The target was trafficking protein particle complex subunit 2-like protein from Neocallimastigaceae.

Target sequence: MSLTAALNTLTKISCVAIIGKMNNPMFIKNYSNEVDELKFHYLANISCDLIEAKINQTKYNDSYLGLLYIMEDLAVYGYLTNTKMKIIIILTISINPVKDMEMKQIFKKVHGVYSNLISNPFYDPDSRNTITSTSFIKGVDKIVNTSFQNDVSYS

Starting minibinder sequence: SSALIRARHREFMERMRENIEKFKELKRELEEEGIDPDSPEAVEIQLEFVRSFKRLYWGVVLLEQELGEPPHPEAERLVREFRELVS

Folding the sequences together gives this model.
């Protein structure tokens, strides 16, 4: 990899995880070709602990929790719904900053896809431990594929 | 508790400056010794500076979030300087 290519590597979503209020994994998808899936399970578990600690010690009024921590070349962001479901999005680090509004919008889109799933009268919420819905997975894939990868963002 | 976070923020900013200065020194040494900066060994050494700078910068971002403060203009200046150094 050249120095210029390394410097201009774009921010990308490497993992999306949804964790239930009982800290049960409901969805973890690896969008990276380079990171082992077991590492993302580890990072999601750490994120749950940090989210719980942040809730207990801060007076926040927003579902968006922001950047939780950084490990190696990965930046981990958190979001807590009003039903205590946790959404975790892990980015590959770039030198270009990510705006909080942009990140908040991505979380709202992911939460929206989940909300649409559970509002379907034919969806069984009691099968809730693992999300296998194709429409949900495709919805998240679309958000990942359209975030941070706009040609305008490159220029 | 914000005094410790502010001290860490200053420390990380200083380490960004140090990274830039040592990277400039490396580039001068490569030139003086006639080493191709695009050789595999030279590229790998320079990539460590890039990786280190990225991590320091994201540490600054995290610390500023913890302080509840907007991005520091000096951090943005250091990023621009680093980009020029790499290009």
């Amino acid at each position: 990899m050249s120095l210029t290519a390394a410097l201009n590597t774009l921010t990308k979503i490497s993992c999306v995880a949804i964790i239930g209020k009982m800290n049960n994994p409901m969805f973890i998808k690896n969008y990276s070709n380079e990171v082992d899936e077991l590492k993302f399970h580890y990072l999601a578990n750490i994120s749950c602990d940090l989210i719980e600690a942040k809730i207990n010690q801060t007076k926040y009024n927003d579902s968006y929790l922001g950047l939780l921590y950084i490990m190696e070349d990965l930046a981990v962001y958190g979001y807590l719904t009003n039903t205590k479901m946790k959404i975790i999005i892990i980015l590959t680090i770039s030198i270009n900053p990510v705006k909080d509004m942009e990140m908040k919008q991505i979380f709202k889109k992911v939460h929206g896809v989940y909300s649409n799933l559970i509002s379907n009268p034919f969806y069984d919420p009691d099968s809730r431990n693992t999300i296998t819905s194709t429409s949900f997975i495709k919805g998240v894939d679309k958000i990942v594929n359209t975030s941070f990868q706009n040609d305008v963002s490159y220029s | 508790s914000s005094a410790l976070i502010r001290a860490r923020h200053r420390e990380f900013m200083e380490r960004m400056r140090e990274n830039i200065e040592k990277f400039k020194e490396l580039k001068r040494e490569l030139e003086e010794e006639g080493i191709d900066p695009d050789s595999p060994e030279a590229v790998e050494i320079q990539l460590e500076f890039v990786r280190s700078f990225k991590r320091l910068y994201w540490g600054v971002v995290l610390l500023e979030q913890e302080l509840g403060e907007p991005p520091h203009p000096e951090a943005e200046r250091l990023v621009r300087e680093f980009r020029e150094l790499v290009s």

All structures and binding effects were predicted by evaluating modelled interfaces, not measured.

## Trial 1

Mutating the binder's tyrosine 57 to aspartate and valine 86 to phenylalanine sharply lowered predicted affinity. In helix 2, Tyr57 had rested on the target's Ile95 and Pro97; in helix 3, Val86 had met the target's Leu3 and Leu7. A short, charged side chain or an oversized ring might suit these nonpolar surfaces poorly, but the variant had no reliable pose to show why it failed. The starting design remained the baseline, the best design so far.

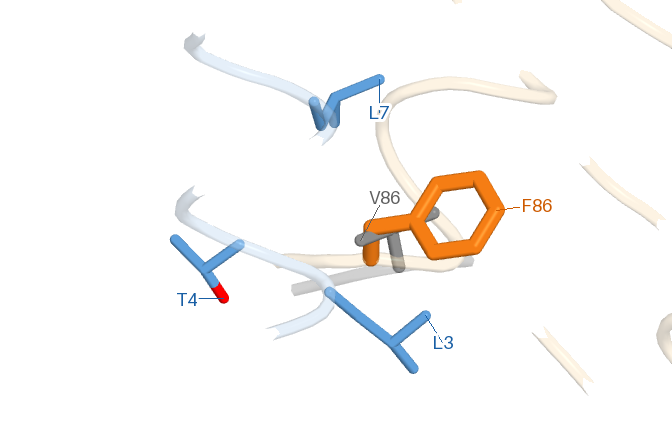
Valine 86 to phenylalanine, with the variant overlaid on the earlier pose near target Leu3, Thr4 and Leu7 (old side chain gray, new orange, target blue). Only one of the repeated predictions is pictured each time, with dashes for its possible hydrogen bonds; the text goes by what most predictions agree on, which may be fewer bonds.

## Trial 2

Binding was evaluated for tyrosine 57 to arginine with tryptophan 58 to tyrosine, a pair predicted neither to help nor to hurt appreciably. Arg57 kept the target's Pro97 but left Ile95. Tyr58 held the target's Ile70, Ala75 and Ile93 and gained Pro97, but lost Leu67, Tyr77, Val98 and a hydrogen bond to the Ser94 backbone. The binder's Val61 settled against target Leu67, perhaps compensating. Neither mutation was kept.

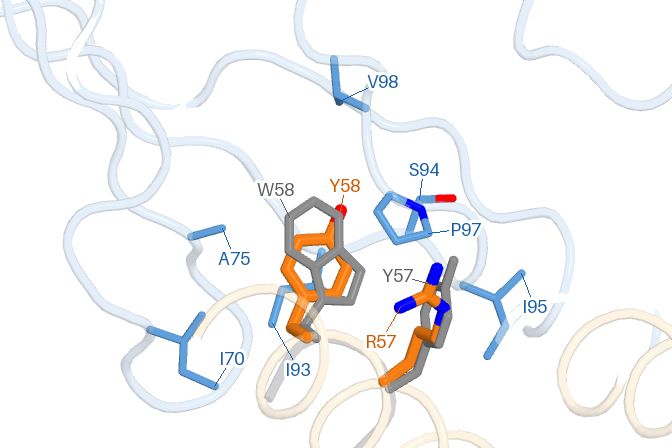
Tryptophan 58 to tyrosine and tyrosine 57 to arginine, near target Ile70, Ile93, Ile95 and Pro97.

## Trial 3

The effect of tyrosine 57 to tryptophan with glutamate 66 to aspartate was to leave predicted binding much as it was. Trp57 lay against the target's Ile95 but no longer Pro97, so the larger ring bought no extra contact. Glu66, also in helix 2, had only grazed the target's Lys54, and the shorter Asp66 made no lasting contact. The baseline stood.

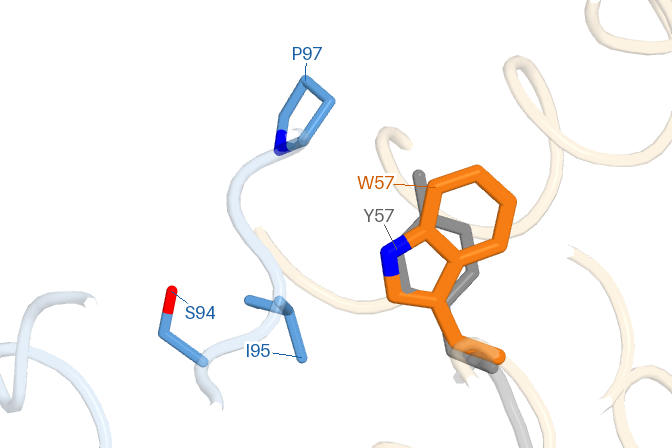
Tyrosine 57 to tryptophan, beside target Ser94, Ile95 and Pro97.

## Trial 4

Incorporating valine 60 to leucine and leucine 62 to histidine, both in helix 2, scarcely altered predicted affinity. Neither side chain at 60 engaged the target. His62 preserved contact with the target's Leu67 and hydrogen-bonded to its backbone, while the binder's Gln65 lost its own bond to that backbone. This apparent exchange may explain the even result, and the pair was set aside.

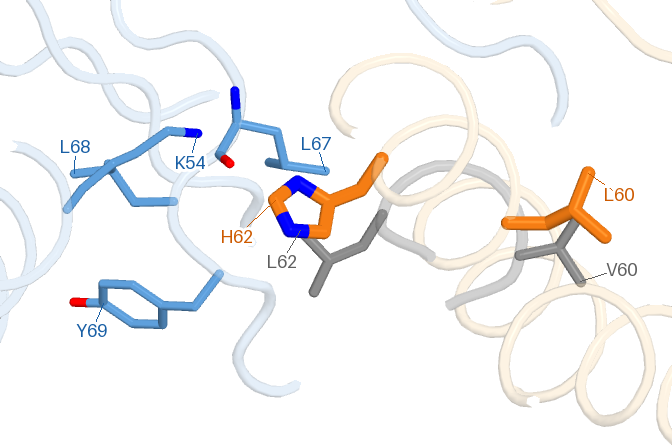
Leucine 62 to histidine and valine 60 to leucine, with target Lys54, Leu67, Leu68 and Tyr69.

## Trial 5

Engineered into the baseline, glutamate 11 to tryptophan and valine 61 to phenylalanine tightened predicted binding. Position 11, in helix 1, made no steady target contact before or after. In helix 2, Val61 had only brushed the target's Leu67, whereas Phe61 spanned Leu67 and Pro97. A ring bridging these hydrophobic residues was the likelier source of the gain, although it was not tested alone. Both mutations entered the baseline.

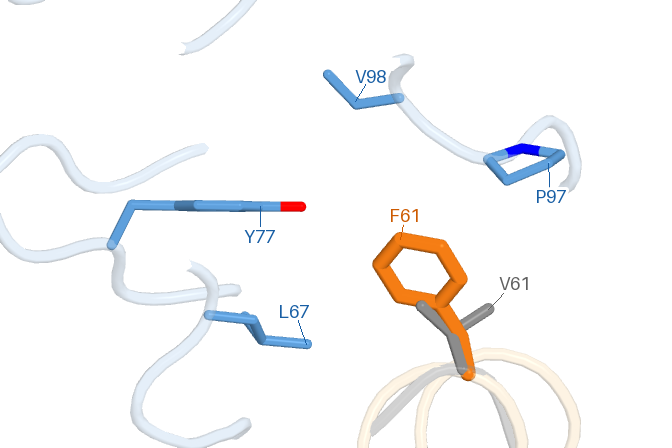
Valine 61 to phenylalanine, among target Leu67, Tyr77, Pro97 and Val98.

## Trial 6

Arginine 55 to asparagine, combined with tyrosine 57 to tryptophan, greatly lowered predicted affinity, and no dependable pose emerged. In helix 2, Arg55 had lain along the target's Glu72 and formed a salt bridge with Asp73, which neutral asparagine could not reproduce. Trp57 had been tolerated in trial 3, casting suspicion on Asn55, though it might also have crowded the newly added Phe61. Both were discarded.

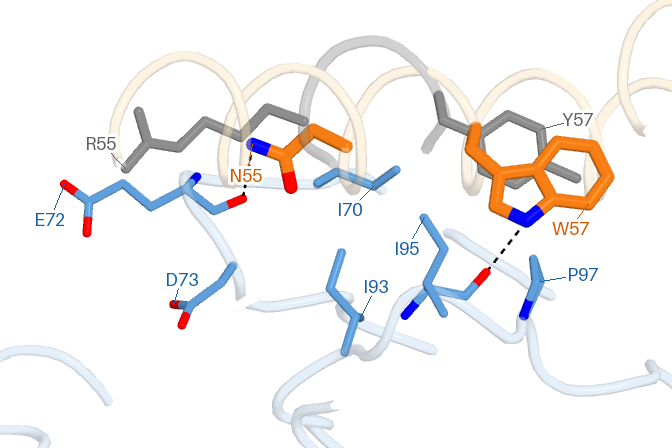
Tyrosine 57 to tryptophan and arginine 55 to asparagine, with target Glu72, Asp73, Ile95 and Pro97.

## Trial 7

Binding was evaluated for phenylalanine 12 to glutamine with tyrosine 57 to arginine, which together were predicted to help greatly. Position 12, in helix 1, stayed clear of the target. Arg57 again kept the target's Pro97 and released Ile95. Elsewhere, the binder's Val79 gained contact with target Ile95, and its Lys54 hydrogen-bonded to the backbone of target Ala6.

The binder may have seated itself better, but these shifts did not fully explain so large a gain. Arg57 had brought no benefit in trial 2, in different company, so neither mutation could take sole credit. Both were carried forward.

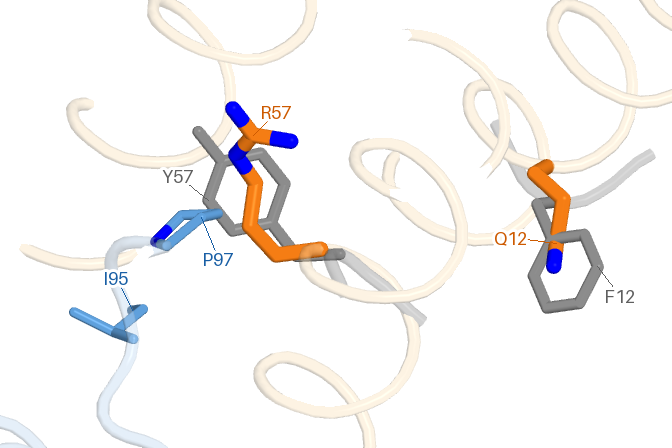
Tyrosine 57 to arginine and phenylalanine 12 to glutamine, with target Ile95 and Pro97.

## Trial 8

The effect of arginine 55 to lysine with leucine 62 to tyrosine was to weaken predicted binding severely. Lys55 touched the target's Ile70 instead of Glu72 and Asp73, forfeiting the salt bridge. Tyr62 still met the target's Leu67, but the binder's Trp58 and Phe61 both lost it, suggesting that the bulky ring displaced its neighbors. New contacts with target Lys99 and Asp100 evidently did not compensate, and the baseline was retained.

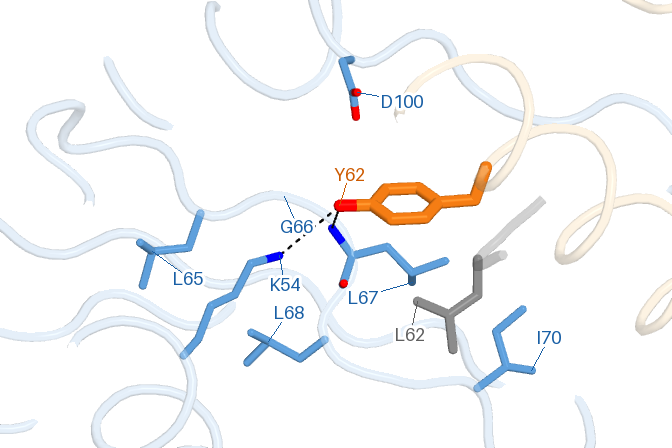
Leucine 62 to tyrosine, near target Gly66, Leu67, Ile70 and Asp100.

## Trial 9

Incorporating phenylalanine 53 to tyrosine and leucine 62 to tyrosine steeply reduced predicted affinity. These helix 2 positions kept their respective target partners, Ile95 and Leu67. However, the binder's Gln46 and Leu47 slipped off target Leu3, and its Lys54 lost the bond to target Ala6. Despite some new contacts nearby, the added hydroxyl at 53 or bulk at 62 may have unsettled the fit. Neither was adopted.

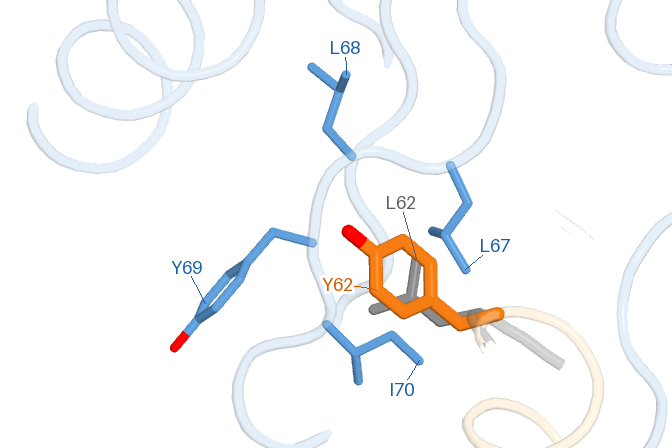
Leucine 62 to tyrosine, beside target Leu67, Leu68, Tyr69 and Ile70.

## Trial 10

Introduced into the baseline, arginine 55 to lysine and tryptophan 58 to tyrosine loosened predicted binding. Lys55 touched the target's Glu72 but formed no salt bridge. Tyr58 lost the target's Leu67, Tyr77, Asn96 and Val98, along with the Ser94 backbone bond. Tryptophan's larger ring probably filled this hydrophobic site better, although similar losses had been tolerated in trial 2. The baseline was unchanged.

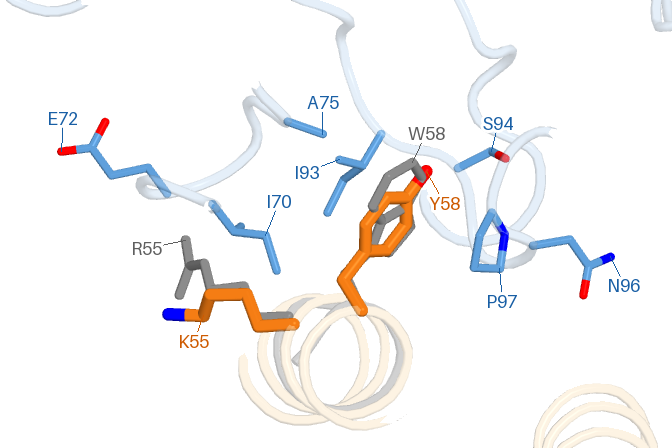
Tryptophan 58 to tyrosine and arginine 55 to lysine, with target Ile70, Glu72, Ile93 and Ser94.

## Trial 11

Mutating lysine 54 to threonine and glycine 59 to methionine, both in helix 2, lowered predicted affinity. Thr54 stayed against the target's Ile93, Ser94 and Ile95 but lost the bond to the Ala6 backbone, presumably for lack of reach. Met59, like the glycine before it, only skimmed the target's Ile70. Both mutations were dropped.

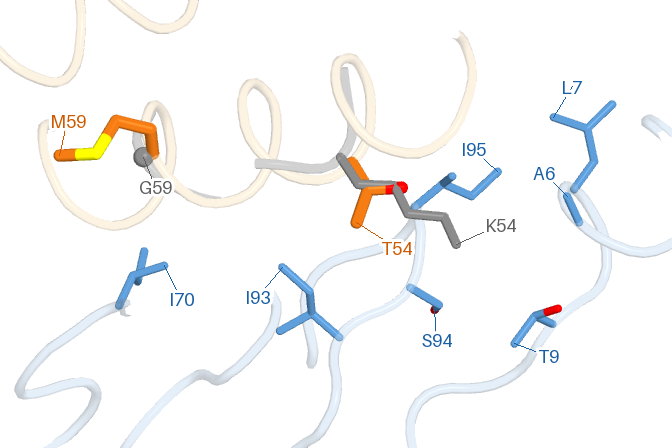
Lysine 54 to threonine and glycine 59 to methionine, with target Ala6, Ile70, Ile93 and Ile95.

## Trial 12

Binding was evaluated for glutamine 46 to isoleucine with phenylalanine 61 to valine, a pair predicted to hurt badly. Ile46, in helix 2, maintained contact with the target's Leu3. Val61 touched the target's Pro97 but not Leu67, and the binder's Val50 and Lys54 both lost target Ala6. Together with trial 5, this suggested that the ring at 61 mattered, though Ile46 may have shared the blame. The baseline kept Gln46 and Phe61.

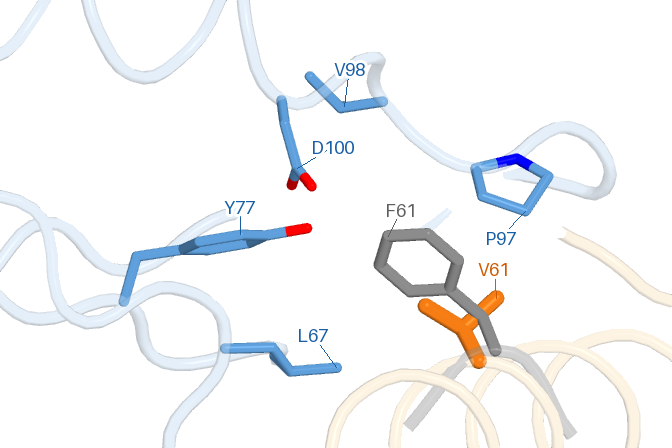
Phenylalanine 61 to valine, among target Leu67, Tyr77, Pro97 and Val98.

## Trial 13

The effect of leucine 47 to valine with arginine 55 to lysine was to leave predicted binding essentially as it was. Val47, in helix 2, kept the target's Leu3 and added Ala6. Unlike in trials 8 and 10, Lys55 formed a salt bridge, now with the target's Glu72. Either positive side chain could apparently serve this acidic loop if it found a partner. The pair was not retained.

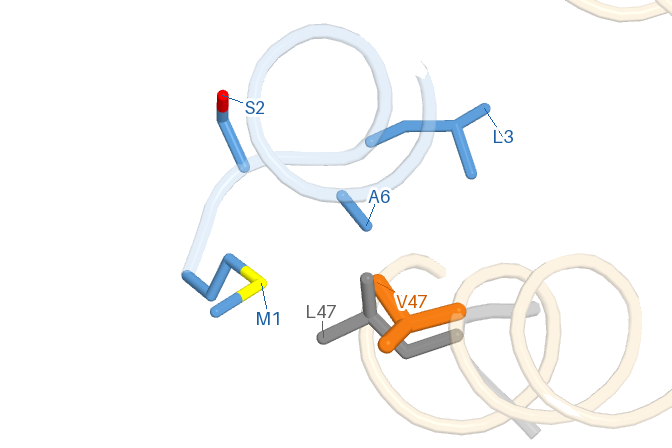
Leucine 47 to valine, near target Met1, Ser2, Leu3 and Ala6.

## Trial 14

Incorporating isoleucine 35 to tyrosine and leucine 62 to tyrosine reduced predicted affinity. Position 35, in a binder loop, never engaged the target steadily. As in trial 8, Tyr62 held the target's Leu67 while the binder's Trp58 and Phe61 lost it. The binder's Arg55 also traded its salt bridge with target Asp73 for a bond to the Glu72 backbone. Crowding at 62 again seemed plausible, and the baseline stood.

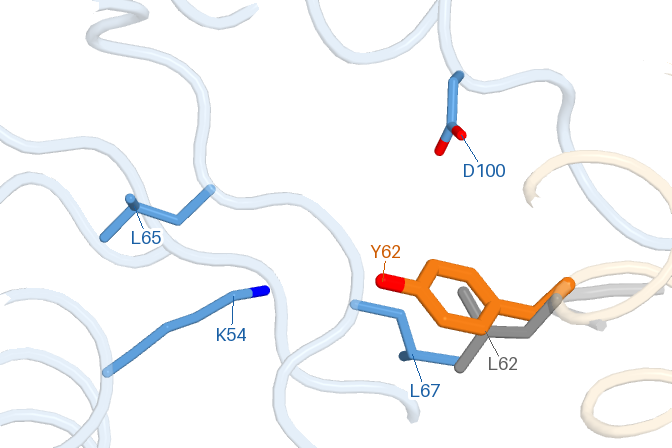
Leucine 62 to tyrosine, with the old binder overlaid on the new pose near target Lys54, Leu65, Leu67 and Asp100.

## Trial 15

Built into the baseline, arginine 8 to valine and leucine 62 to tyrosine loosened predicted binding. Position 8, in helix 1, had no lasting target contact, and Tyr62 stayed on the target's Leu67. The binder's Glu66 even gained a salt bridge with the target's Lys54, so the contacts did not explain the decline. Still, every variant carrying Tyr62 had fared worse, whatever accompanied it. Neither mutation was kept.

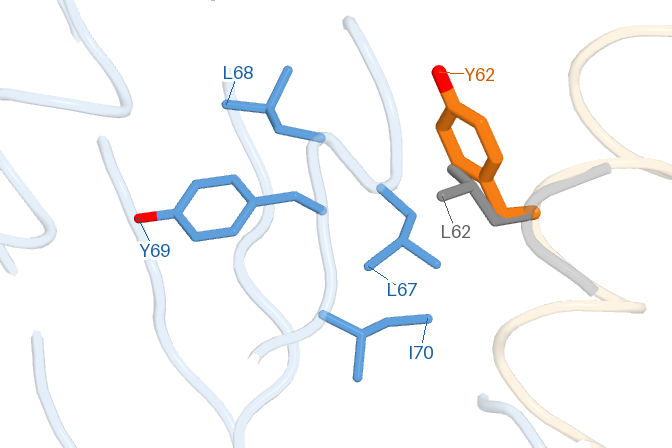
Leucine 62 to tyrosine, next to target Leu67, Leu68, Tyr69 and Ile70.

## Trial 16

Mutating leucine 47 to alanine and arginine 55 to serine lowered predicted affinity. Ala47 hardly reached the target's Leu3, although the binder's Val50 moved in against it. Ser55 hydrogen-bonded to the backbone of the target's Glu72 but could not replace the salt bridge to Asp73. Either shortening could have contributed, and both were rejected.

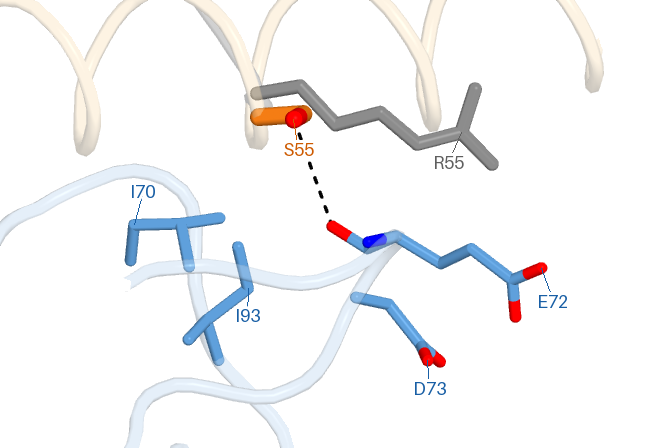
Arginine 55 to serine, near target Ile70, Glu72, Asp73 and Ile93.

## Trial 17

Binding was evaluated for phenylalanine 53 to tryptophan with phenylalanine 82 to lysine, which were predicted to hurt it. Trp53 met the target's Ile95 as before, with no new partner for its added bulk. In helix 3, Phe82 had rested against the target's Leu7, which Lys82 only grazed, plausibly leaving that nonpolar surface less covered. The baseline was retained.

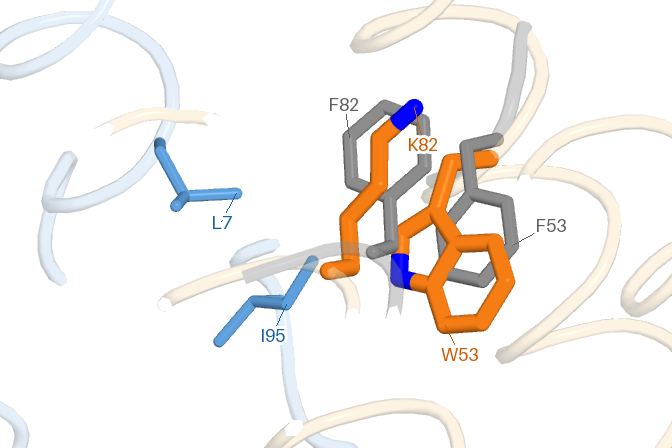
Phenylalanine 53 to tryptophan and phenylalanine 82 to lysine, with target Leu7 and Ile95.

## What the predictions favored

The best design came from trial 7 and carried glutamate 11 to tryptophan, phenylalanine 12 to glutamine, tyrosine 57 to arginine and valine 61 to phenylalanine. It had a confidently modelled interface and was predicted to bind far better than the starting design.

Final sequence: SSALIRARHRWQMERMRENIEKFKELKRELEEEGIDPDSPEAVEIQLEFVRSFKRLRWGVFLLEQELGEPPHPEAERLVREFRELVS

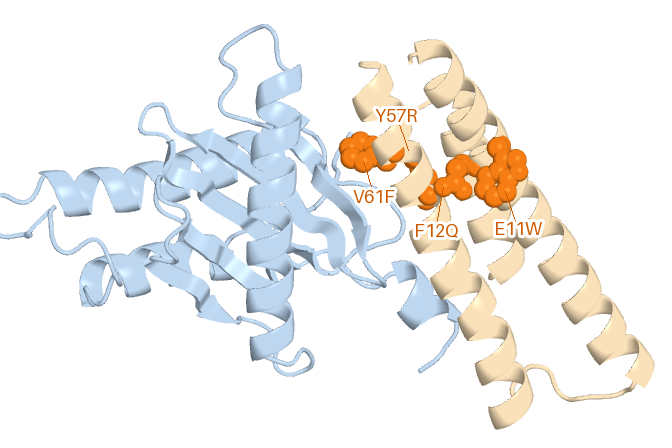
The final complex, with the target pale blue, the binder pale orange and the side chains differing from the start as orange spheres.

The predictions favored large aromatic side chains at the center of the interface: Trp58 in the hydrophobic site around the target's Ile70, Tyr77 and Ile93, and Phe61 across the target's Leu67 and Pro97. Beside them, the binder's Leu62 and Gln65 held target Leu67, and its Arg57 lay on target Pro97. Long, positive side chains suited binder positions 54 and 55, reaching the target's Ala6 backbone and its acidic Glu72 and Asp73, respectively. The binder's nonpolar Phe53 and Val79 covered target Ile95. Its Leu47 (or valine), Val50, Phe82 and Val86 covered the target's Leu3, Ala6 and Leu7, flanked by Gln46 and by Arg83, which hydrogen-bonded to target Asn8.

Because mutations came in pairs, the individual preferences remained inferences. The predictions most consistently disfavored tyrosine at binder position 62. They also argued against short, neutral residues at 54 or 55, a smaller side chain at 61, alanine at 47, larger rings at 53, lysine at 82, and aspartate at 57 combined with phenylalanine at 86.